A lone cysteine sits in a loop at this site on arsenate reductase from Bdellovibrionales, with lysines and arginines nearby. The binder is an 81-residue minibinder. All structures here are computed models of the complex, and all binding outcomes are predictions rather than measurements.

Target sequence: MWTIYHNPKCSKSREALALLQSHSSDVHVIEYLKDAPTVDELKDLIRHLQGPASALVRTKEDLYQELQFDLGSEEQIVTNLSQYPQLLERPIVIKSEVSPQHIARIAVVARPVELILPLLQSESSSST

Starting binder: SERDRRLAAAGLEDPADVESEEKFEARSRFAKRYFREQYRRTGNPELIRLFHIEDYVFNGRVYDPETTPPMTEEEFLRMLQ

The two are predicted to dock like this:
Amino acid sequence: MWTIYHNPKCSKSREALALLQSHSSDVHVIEYLKDAPTVDELKDLIRHLQGPASALVRTKEDLYQELQFDLGSEEQIVTNLSQYPQLLERPIVIKSEVSPQHIARIAVVARPVELILPLLQSESSSST
Amino acid sequence: SERDRRLAAAGLEDPADVESEEKFEARSRFAKRYFREQYRRTGNPELIRLFHIEDYVFNGRVYDPETTPPMTEEEFLRMLQ
């Protein structure tokens, strides 16, 4: 199962969505500007993120330049991102693998989009 | 890149996200290196299909599994050079 935090006005977000949908029919799309993630959802995202929590923050936004909250503080990151979802970097791609024994999640900020590629092949039967 | 600039002019891209031609080419090189290495190590034919999809997406084309002809191994290896 795939989840993408998507912005339709961002070409990298559209590329990521197209890549996922061409690979899988099980893609959950979150338009985060309409359905902002909660603090708890952001904390869960950070737990599974490959990379630092600061990668979730779009520092190019004028609003970030005004707020300048501490990118070393997970609490400040999740508080501000839940309040100001335009500050969320995109796309964010999450792979969820559910088995009887565990749930495995891996999250990446797909910039560049090609960072998705290793996640797409992790289910391959490489015995050949 | 020129594609990013055209998208931004059409209102389909945030101007702050327009990438240089150097970054656009670096993405292409990264993808080709990734597929070359994975195919050399595994020989997995699924990599041909995945590369075909990625190539369409990277170039802004629509990949249709029902109508897009499969990429041959010969074409795949040629494109990775």

At the start, an acidic binder loop faces the basic region around target C10, while binder helices 2 and 3 lie against the target helices bearing E15 and E114.

## Trial 1: I53->M

As long as I53->M is included, the binder is predicted to outbind the starting design. In helix 3, isoleucine rests against target S22, whereas methionine reaches both S22 and H23. The longer, more flexible chain probably fits this surface better, although binder E19 and Y34 lose some packing elsewhere. This variant becomes the running best.

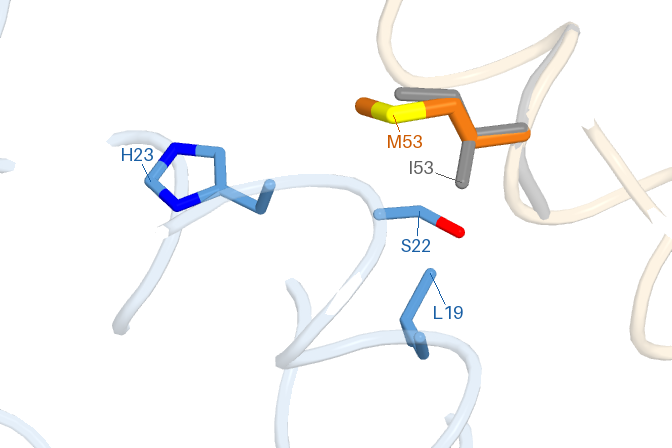
I53->M beside target L19, S22 and H23, with the old side chain gray, the new one orange and target residues blue. Dashes in these pictures mark polar contacts in a single prediction; the text counts only contacts that most of the models share.

## Trial 2: A31->H

It is through A31->H that the binder is modified, and its predicted affinity falls sharply. This helix 2 alanine only grazes target E114 and L117, and with histidine the binder cannot be placed reliably. There may be too little room for a ring. Alanine stays.

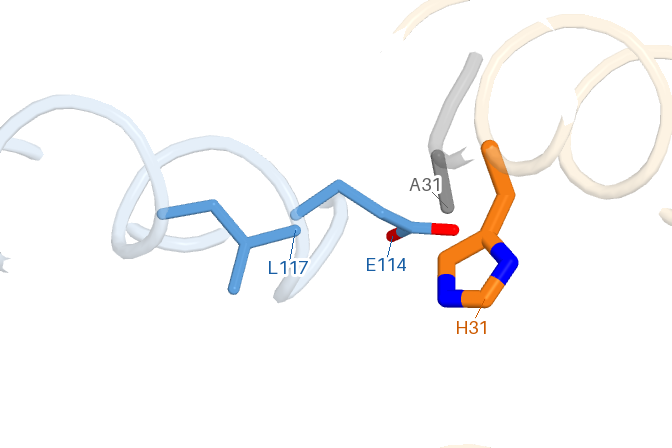
A31->H with target E114 and L117.

## Trial 3: E13->Y

Entry note: the E13->Y variant is predicted to bind far less tightly than the running best. The loop glutamate lies against target S11 and hydrogen-bonds to its side chain and backbone. The variant has no dependable pose, plausibly because a bulky, neutral phenol cannot reproduce the carboxylate's bonds. Glutamate is kept.

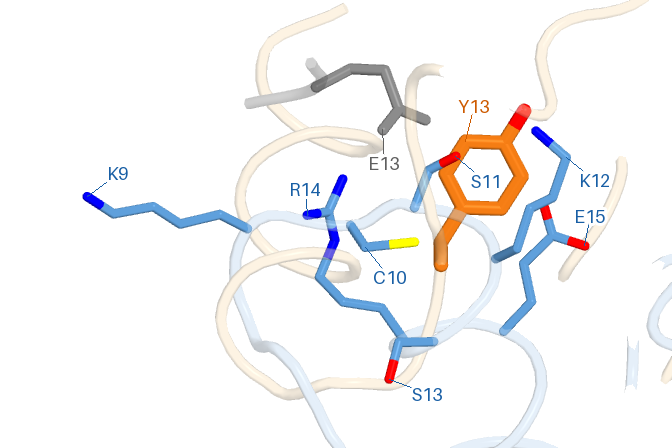
E13->Y laid onto the earlier design's pose, with target K9 through E15.

## Trial 4: E19->Q

E19->Q is expected to weaken binding greatly. In the binder loop, E19 forms a salt bridge with target K12; with glutamine, the complex becomes uncertain. Because the side chains are similar in size, the lost negative charge is the likely cause. The substitution is dropped.

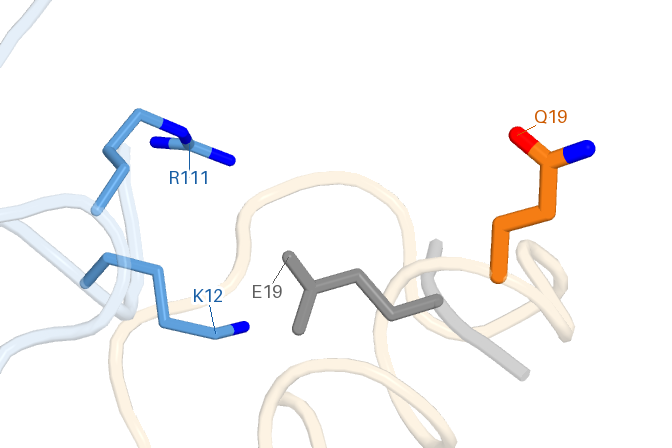
E19->Q overlaid on the earlier pose, with target K12 and R111.

## Trial 5: R27->K/Q38->K

Under R27->K/Q38->K, computed affinity goes down steeply. In helix 2, R27 forms salt bridges with target E15 and E114 and lies against K12 and P112, while binder Q38 just brushes target Q121. No trustworthy pose emerges. Lysine may be a poor stand-in for arginine's broad head, or position 38 may disfavor positive charge. The effects cannot be separated, and neither substitution is kept.

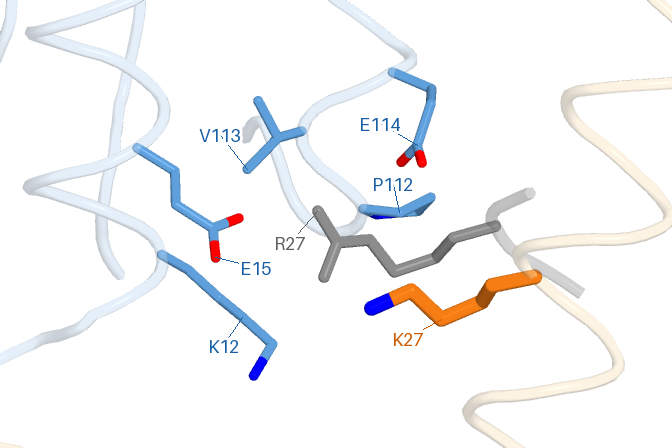
R27->K among target K12, E15, P112, V113 and E114.

## Trial 6: Q38->E/E54->Y

With Q38->E/E54->Y included, the binder is predicted to outbind the running best. In helix 3, E54 touches target L117 but holds its negative charge near target E114. Tyrosine removes that likely repulsion, hydrogen-bonds to E114 and packs against both residues. Binder E38 turns a marginal contact with target Q121 into a hydrogen bond. Either substitution could account for the gain.

Other contacts rearrange. Binder E13 gains packing with target C10 and a salt bridge to R14, and binder D14 pairs with target R90. Binder D4, A16 and D17 lose links to target K12, K60 and R58, respectively. Both substitutions carry forward.

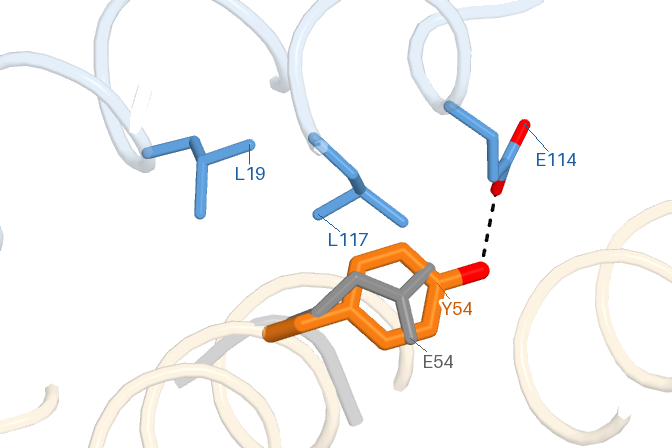
E54->Y with target L19, E114 and L117.

## Trial 7: D4->E/V18->L

The binder is modified through D4->E/V18->L, and its predicted affinity holds steady. In helix 1, D4 skims target S11, and the longer glutamate hydrogen-bonds to it. That bond may do little more than replace one to water. Loop position 18 makes no lasting contact either way. The running best is unchanged.

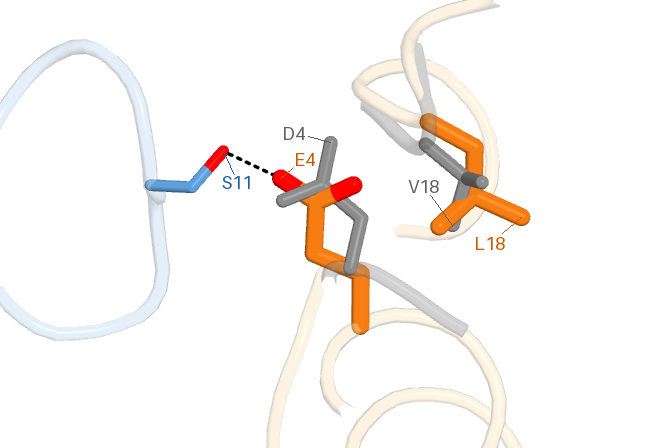
D4->E/V18->L with target S11.

## Trial 8: S28->L/N44->D

Entry note: the S28->L/N44->D variant is modelled to bind about as tightly as the running best. Position 28 in helix 2 stays off the target, and loop position 44 trades a glancing contact with target Q121 for one with S125. Both seem too peripheral to matter, even with binder E38 gaining packing against target Q121. Neither is retained.

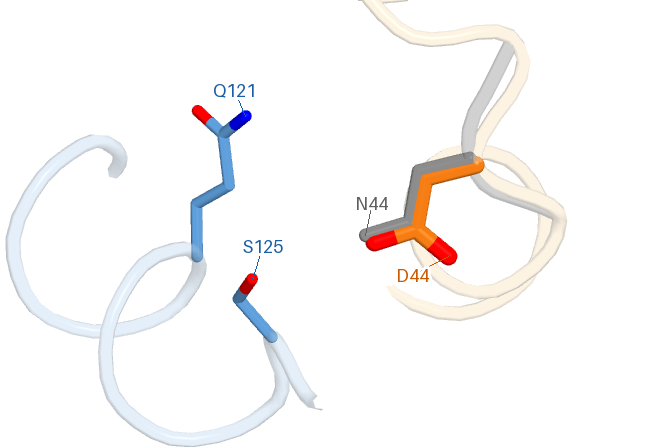
N44->D near target Q121 and S125.

## Trial 9: A8->V/E13->L

A8->V/E13->L is expected to weaken binding. Position 8 in helix 1 has no stable contact before or after. Leucine at 13 gives up the hydrogen bonds to target S11, the salt bridge to R14 and the packing against C10. Binder D14 and D17 also lose salt bridges to target R58 and R90, respectively. Together with trial 3, this suggests that the E13 carboxylate anchors the loop, though valine may contribute to the loss. The pair is dropped.

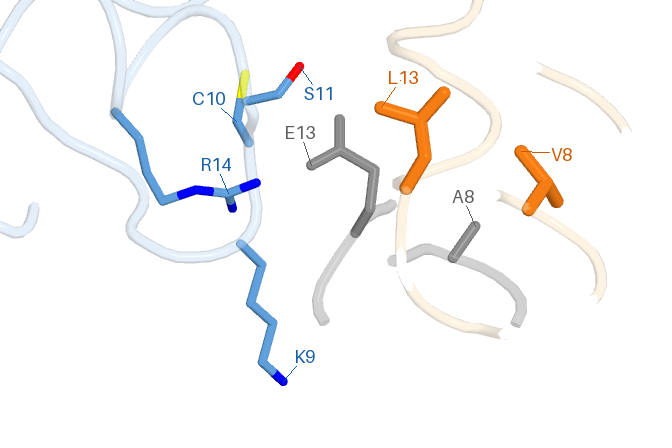
A8->V/E13->L with target K9, C10, S11 and R14.

## Trial 10: R3->E/A16->S

Under R3->E/A16->S, predicted affinity holds steady. Position 3 in helix 1 now makes no persistent contact with either charge. In the loop, serine turns alanine's faint contact with target R58 into a hydrogen bond, while binder E19 comes near the like-charged target E15. These effects may cancel or simply be small. The running best stands.

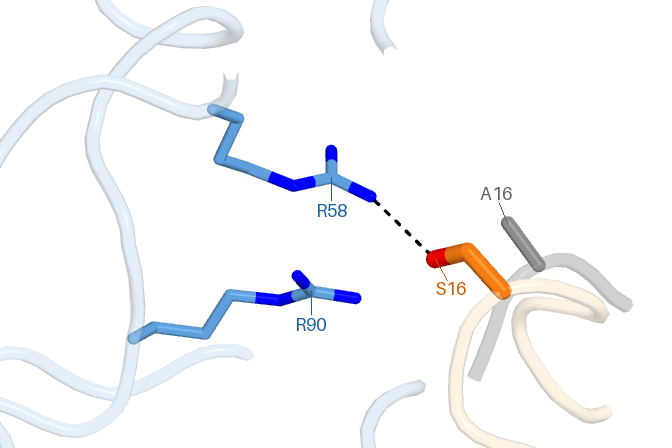
A16->S with target R58 and R90.

## Trial 11: E2->Q/F24->R

As long as E2->Q/F24->R is included, the binder is expected to outbind the running best. Neither position 2 in helix 1 nor position 24 in helix 2 steadily touches the target, before or after, so the contacts do not explain the gain. Both substitutions carry forward.

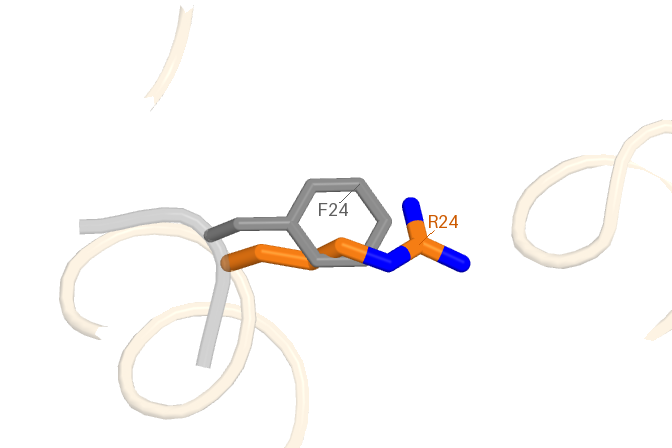
F24->R, with no target residue close enough to draw.

## Trial 12: D4->H/E19->Q

It is through D4->H/E19->Q that the binder changes, and its computed affinity falls a long way. Beforehand, binder D4 only grazes target S11, and binder E19 sits near target E15. Neutralizing E19 might seem helpful here, yet the variant has no reliable pose. This echoes trial 4 and suggests that the charge matters beyond a single salt bridge, although histidine may share the blame. Neither is kept.

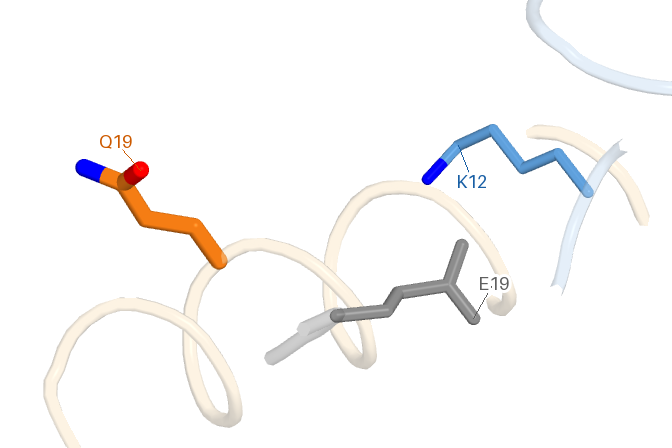
E19->Q superimposed on the earlier pose, with target K12.

## Trial 13: R27->K/L50->V

Entry note: the R27->K/L50->V variant is predicted to bind much less tightly than the running best. Lysine preserves the salt bridges to target E15 and E114 but loses packing against P112. In helix 3, the shorter valine still meets target L120 but no longer Q121. Binder D17 gains a salt bridge to target K12, and binder D14 loses its backbone hydrogen bond with target K9. Reduced packing at either substituted position could explain the fall. Both are dropped.

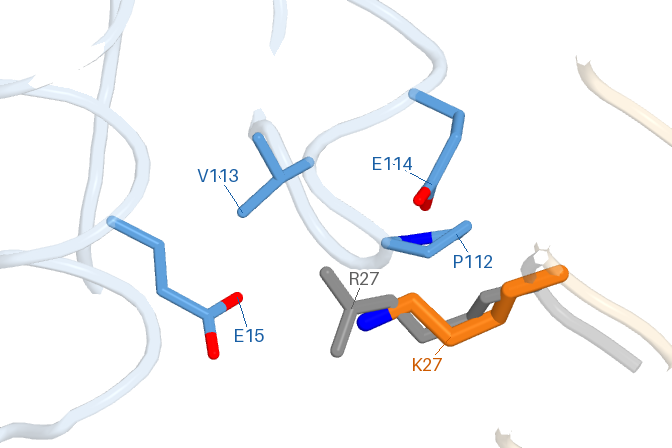
R27->K with target E15, P112, V113 and E114.

## Trial 14: L47->I/L50->P

L47->I/L50->P is expected to weaken binding severely. Both helix 3 leucines rest against target Q121, and L50 also covers target L120. Isoleucine scarcely reaches Q121, proline makes no lasting contact, and the pose shifts. Proline lacks a backbone hydrogen-bond donor and probably distorts the helix, though its effect is not isolated. The leucines stay.

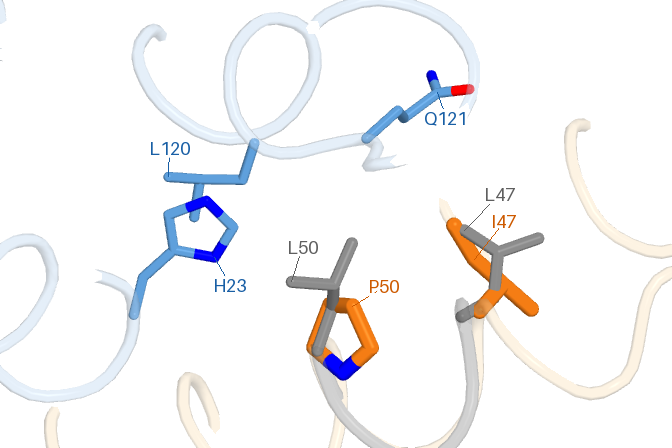
L47->I/L50->P with target H23, L120 and Q121.

## Trial 15: D17->Y/E38->Y

Under D17->Y/E38->Y, modelled affinity drops sharply. In the loop, D17 lies against target C10 and pairs with R90 and R111, while binder E38 hydrogen-bonds to target Q121. The variant's placement is uncertain. Losing an acid between two arginines is a plausible cause, but either ring could interfere. The pair is discarded.

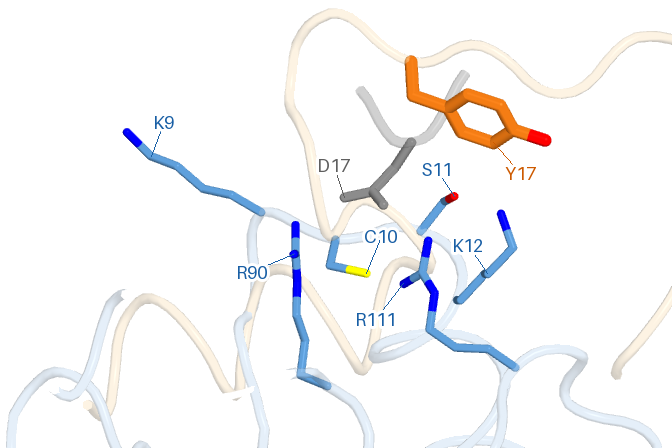
D17->Y laid onto the earlier pose, with target K9 through K12, R90 and R111.

## Trial 16: L12->R/F30->Y

With L12->R/F30->Y included, the binder is predicted to track the running best closely. Loop residue L12 skims target K9 and R14, and arginine skims only K9. In helix 2, either ring at position 30 rests on target E114, so the hydroxyl seems to add little. Binder D14 loses its backbone bond to target K9, and binder V57 its packing against target E15, without evident net cost. Neither substitution is adopted.

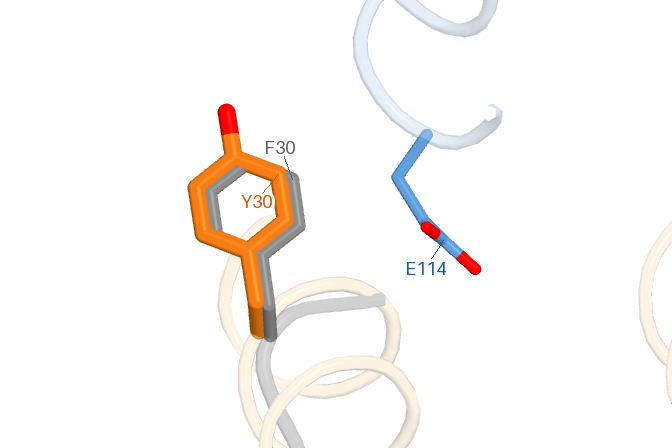
F30->Y against target E114.

## What the predictions favor

The overall best is the trial 11 design, carrying E2->Q/F24->R/Q38->E/I53->M/E54->Y. It is confidently modelled and predicted to bind far better than the start.

Final binder: SQRDRRLAAAGLEDPADVESEEKREARSRFAKRYFREEYRRTGNPELIRLFHMYDYVFNGRVYDPETTPPMTEEEFLRMLQ

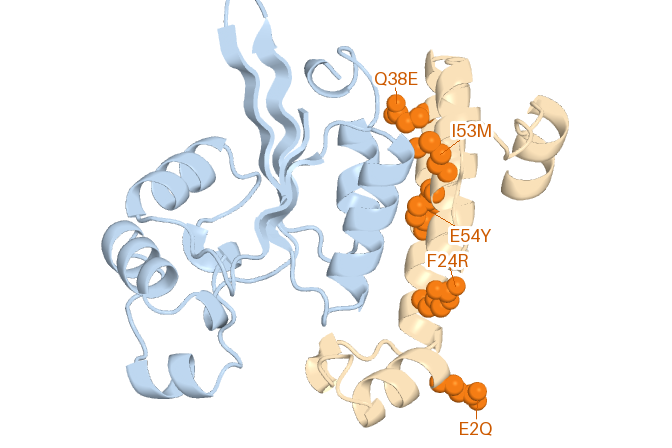
The final complex, with the target pale blue, the binder pale orange and side chains that differ from the start as orange spheres.

The predictions favor an acidic binder loop around the target's cysteine: E13 for target S11 and R14, D14 and D17 for target R58, R90 and R111, and glutamate at 19, although its final contacts do not show why.

Along the helices, they favor R27 spanning target E15 and E114, methionine at 53 for target S22 and H23, and Y54 together with E38, bonding to target E114 and Q121. Binder aromatics at 30, 34 and 35, leucines at 47 and 50, and V57 supply further packing. Binder Q2 and R24 help as a pair, for unclear reasons.

The predictions disfavor replacing the loop acids with neutral side chains or putting histidine's bulk at 31. On evidence from paired substitutions only, they also argue against lysine at 27, lysine or tyrosine at 38, and valine or proline at 50.